A minibinder against an Actinomycetes DUF385 protein

We started from a helical minibinder of 71 residues, modelled against a DUF385 domain-containing protein from an Actinomycetes bacterium. Every statement about binding here was inferred from predicted structures, and nothing was measured.

The target sequence: MRLPLSTSGYDALMGGILRTLTGGHKWLHRVSGGRAGKSFPGGALVIWVTLPGRKSGVPRLTPLLGAPDGDAWVVAGSAGGMSSAPEWALNAIAAAENPTSECLLEVNGVTRKIRVINLVDEVERSSAYEKLILDWRFFRSYAQRTSRTIPVFRLVDL

The starting binder: DEEKEKKLKKLYKVFSKLNDEFEKAINEAFEFLEKNFKLTDKDLELIEKAFVKAIEAFVEIFFSDEKKILQ

The two are predicted to dock like this:
């Protein structure tokens, strides 16, 4: 069964699904000491990004679907195509603007210091977004669902 | 049409409630497993696989690819 959804209806239902997914990944990650909470269907990889809260400065850990891009990783603030950007993406924009920001990336249980690069050029942004679509095809559906520009970030080792 | 819109609003309410109950059930199951068992890496692998499949199935109910319907 497929639901014809208004924007507010879609945001409510997708928001609940994303909250459940994040909570479950966080639980798996916590109880395993980082050995679980890294799987997603279709071979996509869950990576763990720590960003300072843009107002509080408090480190915030978020599980994200990431795609490799050379020695870097690509993530997107798609929030499943919801009409508003997720809070972590707002924190990522702020971190990209502050060279002293302390950002971490954990991939397969290995944590490293990173720089967050906000891909503001449309050609660069859309090219990087295609790498996410290769790993999880619904990223294309998210882009088609929302009218907002989905922010895309490159995560580069320091 | 007003009758279709009224049915859609009721359907959204039902699926929103289903979403909330699904989240509650998942959280309660995880708490129960953590409190009552020593979970091995194999146990956690199976739990993660089941969790991901449950999320995938739930999303398929609500947010299926519309292009498959038009074939």

The binder laid its first two helices against a largely hydrophobic helical stretch of the target, from Tyr10 to Ser32. Its first helix also reached the target's N-terminal loop, and its second the loop from Arg35 to Pro41. In each round we compared a mutated binder with the best design so far, the reference.

Round 1. With aspartate in place of Glu34 and tryptophan in place of both Ile61 and Ile69, the predicted interface was far worse than the reference's. Glu34 had hydrogen-bonded to the target's Trp27 and paired with its Arg30, links that a shorter acid might struggle to make. But the binder could no longer be placed reliably, so no single mutation could be blamed.

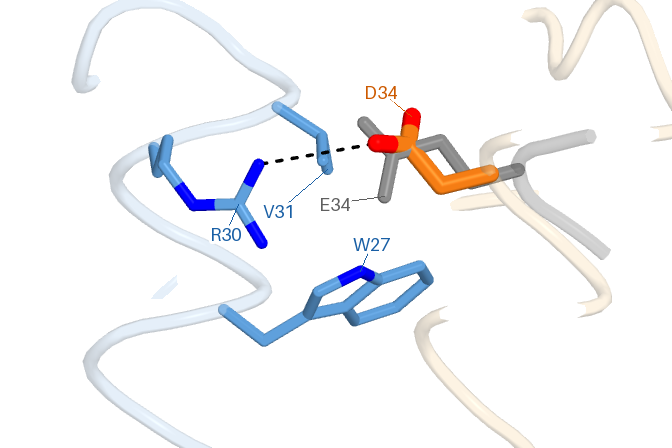
Aspartate in place of Glu34 near the target's Trp27, Arg30 and Val31, with the old side chain gray, the new one orange and target residues blue. The close-ups each come from a single predicted structure, whose polar contacts are dashed; some don't hold up in repeat predictions, and the text doesn't count them.

Round 2. Methionine in place of Glu48 was predicted to be very detrimental to binding. The glutamate had hydrogen-bonded to the target's backbone at Gly37, Lys38 and Ser39, whereas methionine only rested against His25, Leu28 and Gly37. The binder's Asp41 and Glu56 lost contacts too, so the cost may have reflected a wider loosening along that loop in this particular design.

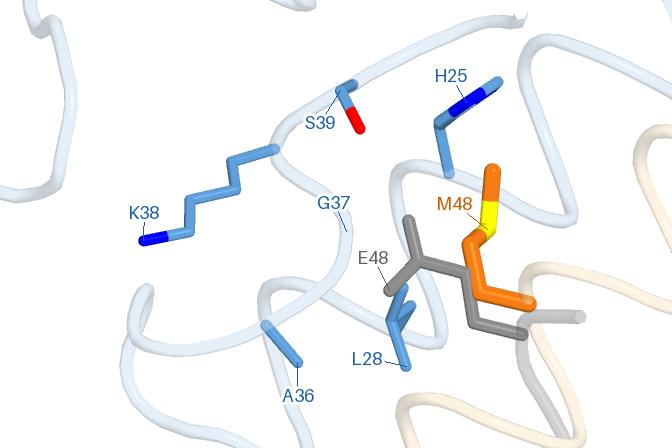
Methionine in place of Glu48, with the target's His25, Leu28 and Ala36 through Ser39.

Round 3. With aspartate in place of Glu23, tyrosine in place of Leu39 and serine in place of Asp41, predicted affinity fell sharply. The aspartate kept the salt bridge to the target's Arg19 but left Thr20, and the tyrosine still met Trp27. Serine gave up the salt bridge to Arg35, while the binder's first helix lost contacts with the target's Leu3 and Pro4. Any of these might have mattered.

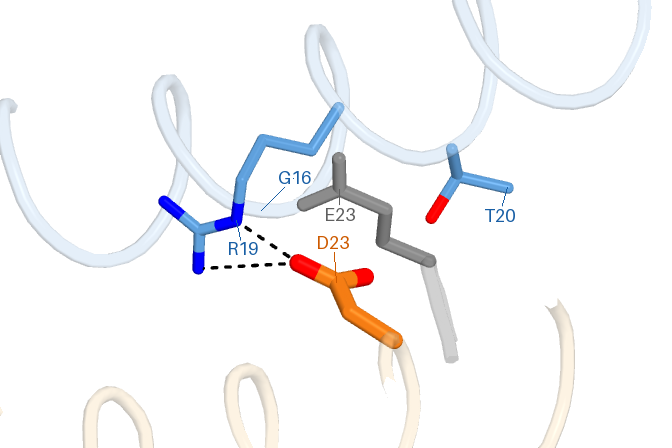
Aspartate in place of Glu23 near the target's Gly16, Arg19 and Thr20, with the old binder laid onto the new pose.

Round 4. Tyrosine in place of Phe58 gave a predicted interface about equal to the reference's. Either ring lay against the target's Ile17, so the added hydroxyl was apparently tolerated. We kept the phenylalanine.

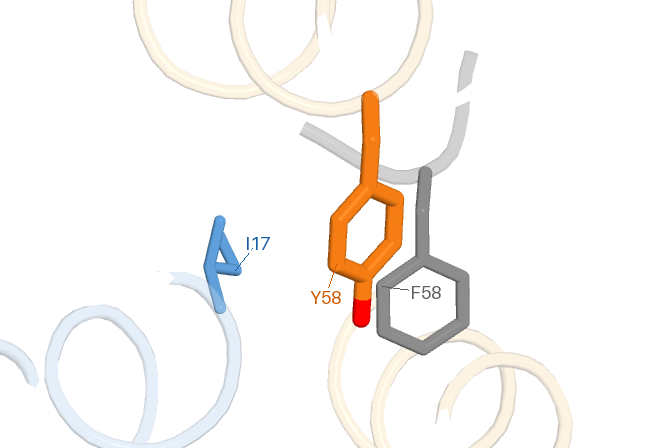
Tyrosine in place of Phe58, beside the target's Ile17.

Round 5. Valine in place of Phe51 was predicted to harm binding severely. The ring had covered the target's Thr20, Leu21 and Gly24, while valine only grazed His25 and Leu28. Glycine leaves a hollow on a helix surface, and valine was probably too small to fill it.

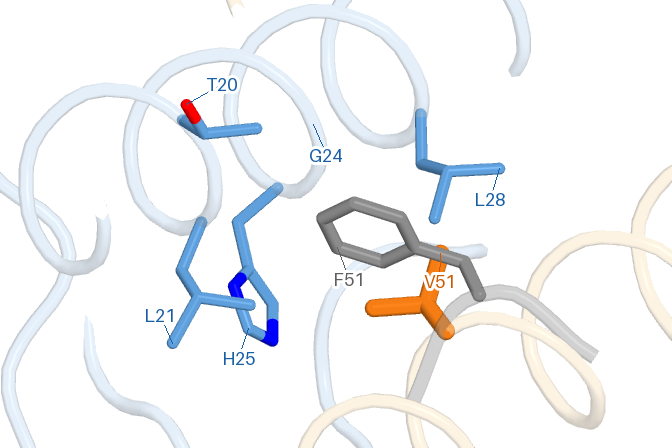
Valine in place of Phe51, with the target's Thr20, Leu21, Gly24, His25 and Leu28.

Round 6. With phenylalanine in place of Ile55, leucine in place of Glu56 and isoleucine in place of Phe63, expected affinity went down. Each touched more of the target: position 55 traded Thr20 for Ile17 and Phe40, position 56 added Trp136, and position 63 added Phe138 and Tyr142. Yet the first helix lost contacts with the target's Leu3 and Pro4, perhaps offsetting those gains.

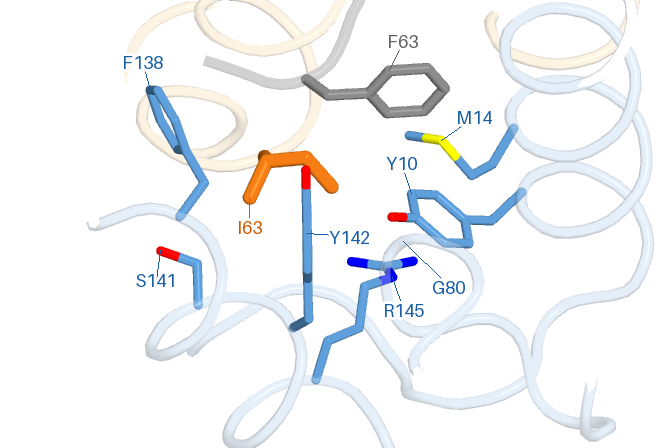
Isoleucine in place of Phe63, with target residues including Tyr10, Met14, Phe138 and Tyr142.

Round 7. With phenylalanine in place of Glu34, the modelled interface was much poorer than the reference's. No dependable binding position emerged. This time the mutation stood alone, which suggested that the glutamate's hydrogen bond to the target's Trp27 and salt bridge to Arg30 mattered, since a phenyl ring can supply neither.

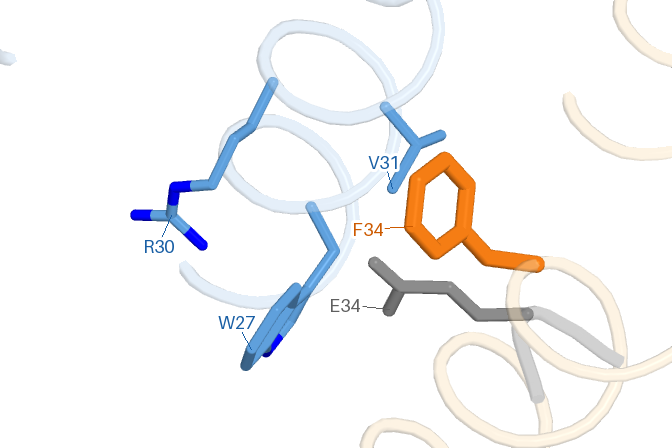
Phenylalanine in place of Glu34, near the target's Trp27, Arg30 and Val31.

Round 8. Serine in place of Ile26, with tryptophan in place of both Ile55 and Ile61, was predicted to be strongly detrimental. Serine scarcely reached the target's Thr20, which the isoleucine had pressed against. Trp55 also left Thr20, turning to Ile17 and Phe40, and Trp61 found no lasting partner. Poorer cover of Thr20 was a possible cause, though the mutations could not be separated.

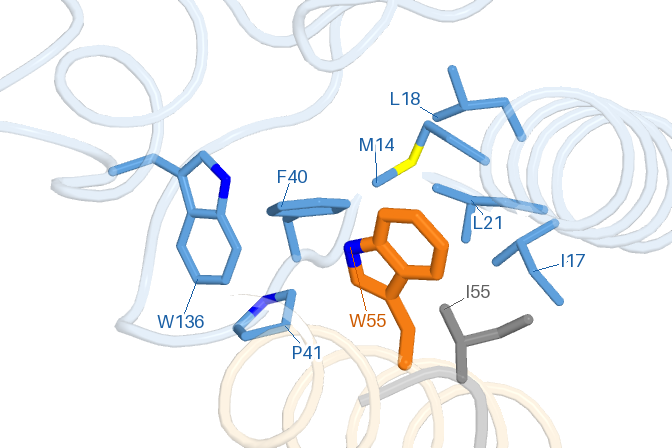
Tryptophan in place of Ile55, with target residues including Ile17, Leu21 and Phe40.

Round 9. Under leucine in place of Ile55, computed affinity declined. Both residues met the target's Thr20 and Leu21, and the only contact lost was a distant one, between the binder's Leu11 and the target's Leu3. The local contacts did not explain the result, although isoleucine's branching close to the backbone may have fitted better.

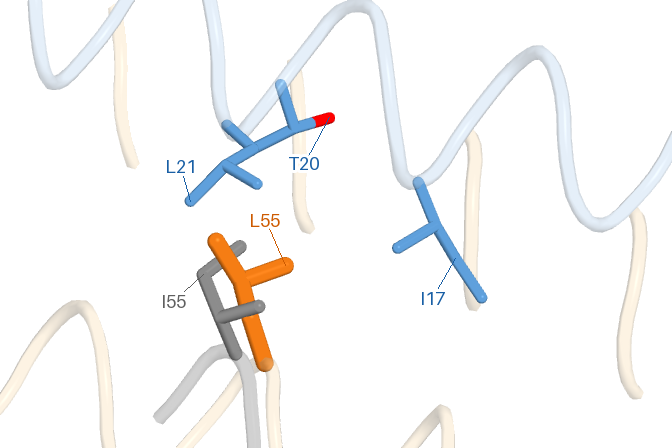
Leucine in place of Ile55, with the target's Ile17, Thr20 and Leu21.

Round 10. Valine in place of Phe30 left the predicted interface far below the reference's. Phenylalanine had spanned the target's Gly24 and Trp27, but valine reached only Trp27, and other contacts along the first helix fell away. As at position 51, a large ring seemed necessary to reach the glycine.

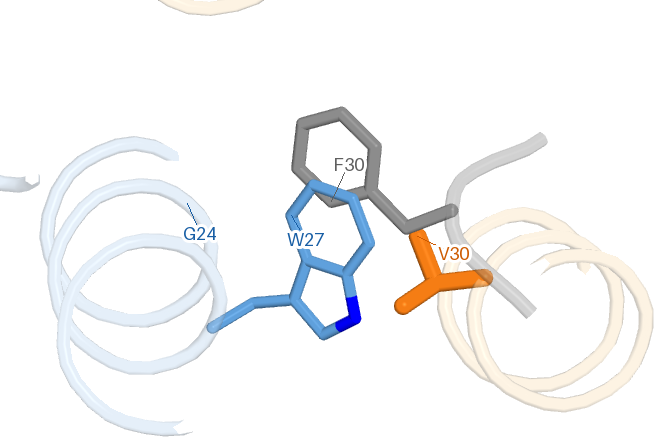
Valine in place of Phe30, beside the target's Gly24 and Trp27.

Round 11. Proline in place of Glu23, aspartate in place of Ile61 and phenylalanine in place of Ser64 were together predicted to damage binding greatly. Asp61 gained a hydrogen bond to the backbone of the target's Met1, and Phe64 leaned on Arg2. Proline, however, lost the Arg19 salt bridge and the Thr20 contact. It may also have distorted the first helix, whose contacts shifted.

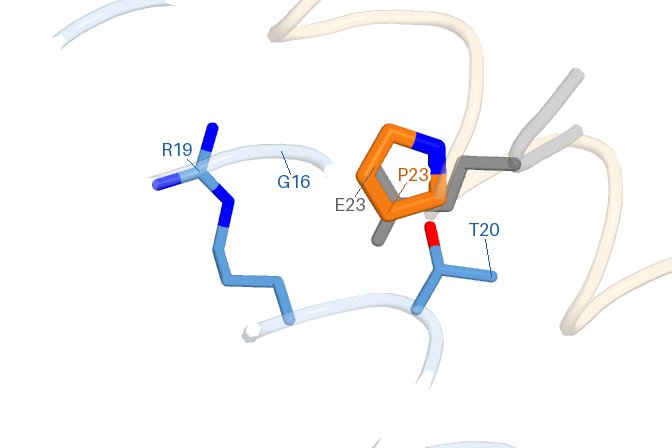
Proline in place of Glu23, near the target's Gly16, Arg19 and Thr20.

Round 12. Under aspartate in place of Glu45, predicted affinity went up. Neither acid touched the target consistently, so direct contacts offered no explanation. Farther away, the binder's Phe62 gained a backbone-to-backbone hydrogen bond with the target's Leu3, and Phe63 met Arg2, hinting at a small change in seating. This design became the reference, and we carried Asp45 forward.

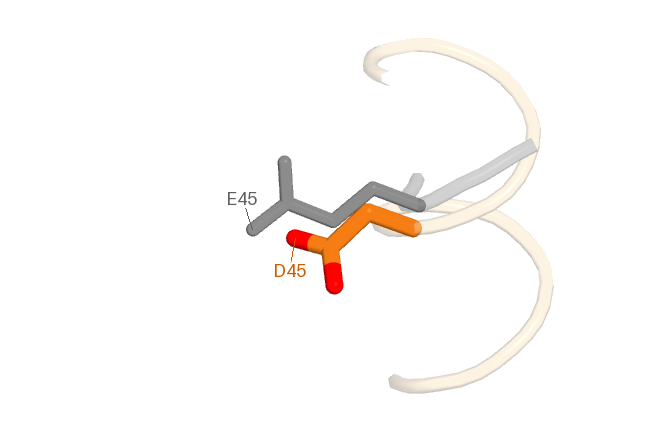
Aspartate in place of Glu45, with no target residue close enough to be drawn.

Round 13. With serine in place of Ile26, methionine in place of Glu48 and threonine in place of Glu56, the predicted interface roughly matched the reference's. Serine lost the target's Thr20. Methionine again gave up the loop hydrogen bonds, now lying against Gly24, His25 and Leu28. Threonine dropped a salt bridge to Arg137 and touched Phe40 and Trp136. The cost of methionine in round 2 thus seemed to depend on the rest of the binder. We kept none of the three.

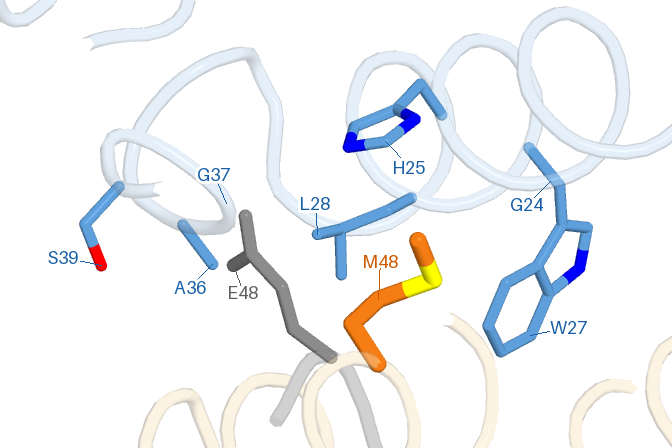
Methionine in place of Glu48, with target residues including Gly24, His25, Leu28, Gly37 and Ser39.

Round 14. Tyrosine in place of both Leu8 and Ile69, with phenylalanine in place of Leu44, was predicted to be detrimental. Tyr8 stayed on the target's Pro4, and Tyr69 firmed up a faint contact with Leu3. Phe44 traded Trp27 for Ala36, while the binder's Glu23 and Ile55 both slipped off Thr20. The added bulk may have nudged the binder away from the target's helix.

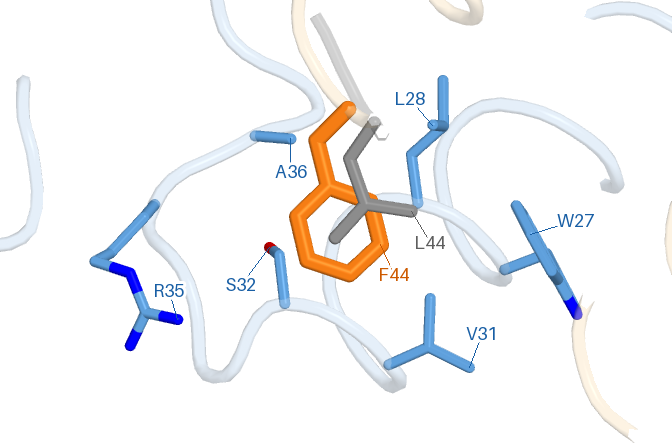
Phenylalanine in place of Leu44, with target residues including Trp27, Val31, Ser32 and Ala36.

Round 15. With tyrosine in place of Ile47, histidine in place of Val59 and arginine in place of Phe62, expected affinity dropped steeply. The model could not settle on a bound arrangement. Ile47 had only brushed the target, Val59 had touched its Phe138, and Phe62 had nestled among its Leu5, Tyr10, Leu13, Met14 and Ile17. A charge in that greasy patch was a plausible cause, but was not tested alone.

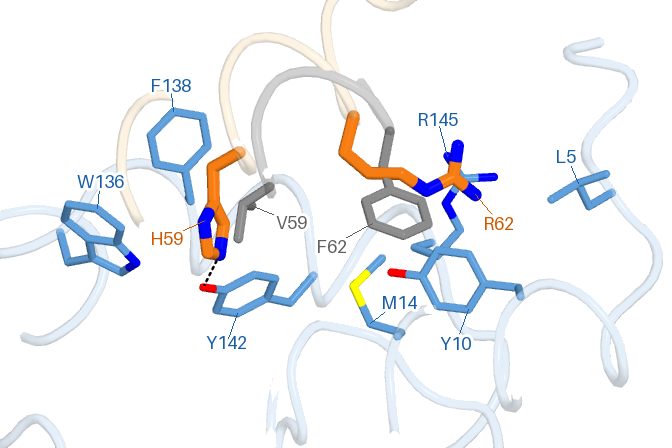
Arginine in place of Phe62 and histidine in place of Val59, with target residues including Leu5, Tyr10, Met14 and Phe138.

Round 16. With isoleucine in place of Glu56, aspartate in place of Glu60 and leucine in place of Phe62, the predicted interface was better than the reference's. Isoleucine gave up a salt bridge to the target's Arg137 but stayed on Pro41 and Trp136, nonpolar partners that probably suited it. Asp60 left Phe138 and kept its own bridge to Arg137. Leucine lost Leu5 and the backbone bond to Leu3, yet still covered Tyr10, Leu13, Met14 and Ile17. We kept all three, unable to credit any one.

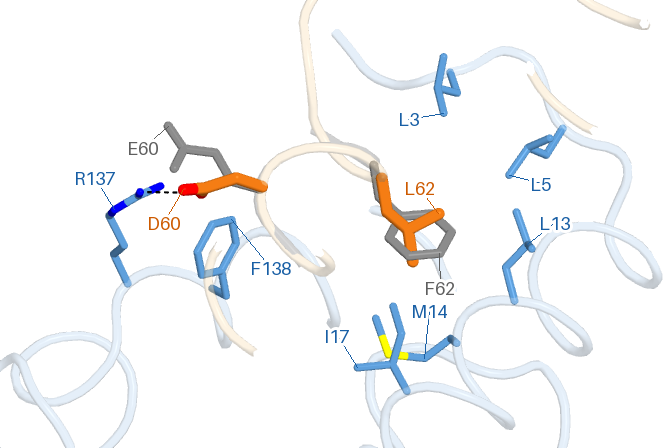
Leucine in place of Phe62 and aspartate in place of Glu60, with target residues including Leu13, Met14, Ile17, Arg137 and Phe138.

That design, carrying Asp45, Ile56, Asp60 and Leu62, was the best overall, with a confidently modelled interface and better predicted binding than the start.

The final binder: DEEKEKKLKKLYKVFSKLNDEFEKAINEAFEFLEKNFKLTDKDLDLIEKAFVKAIIAFVDILFSDEKKILQ

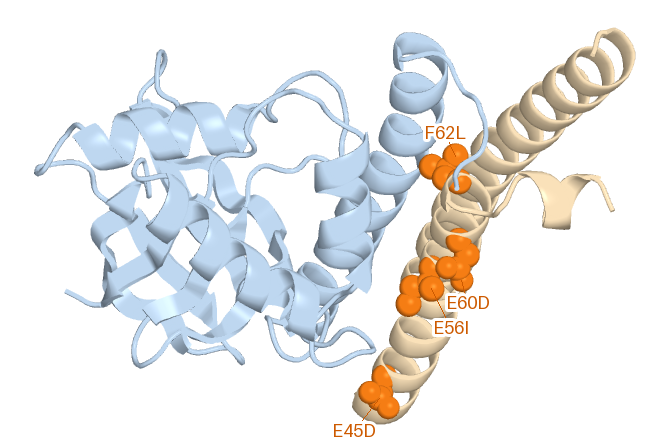
The whole final complex, with the target pale blue, the binder pale orange and the side chains that differ from the start as orange spheres.

So what did this target want? The predictions favored large rings at binder positions 30 and 51 over the target's Gly24, isoleucine at 55 against Thr20 and Leu21, and either phenylalanine or tyrosine at 58 on Ile17. Around that core they favored glutamate at 34 for the target's Trp27 and Arg30, and, depending on context, glutamate at 48 for the backbone of Gly37 to Ser39. Aspartate was preferred at 45, for unclear reasons.

With evidence only from combined mutations, they also favored nonpolar side chains at binder positions 56 and 62, and acids at 23, 41 and 60 facing the target's Arg19, Arg35 and Arg137. They argued against shrinking the two central rings or replacing Glu34, and more tentatively against extra bulk at 44 or 55, proline in the first helix, and a charge at 62.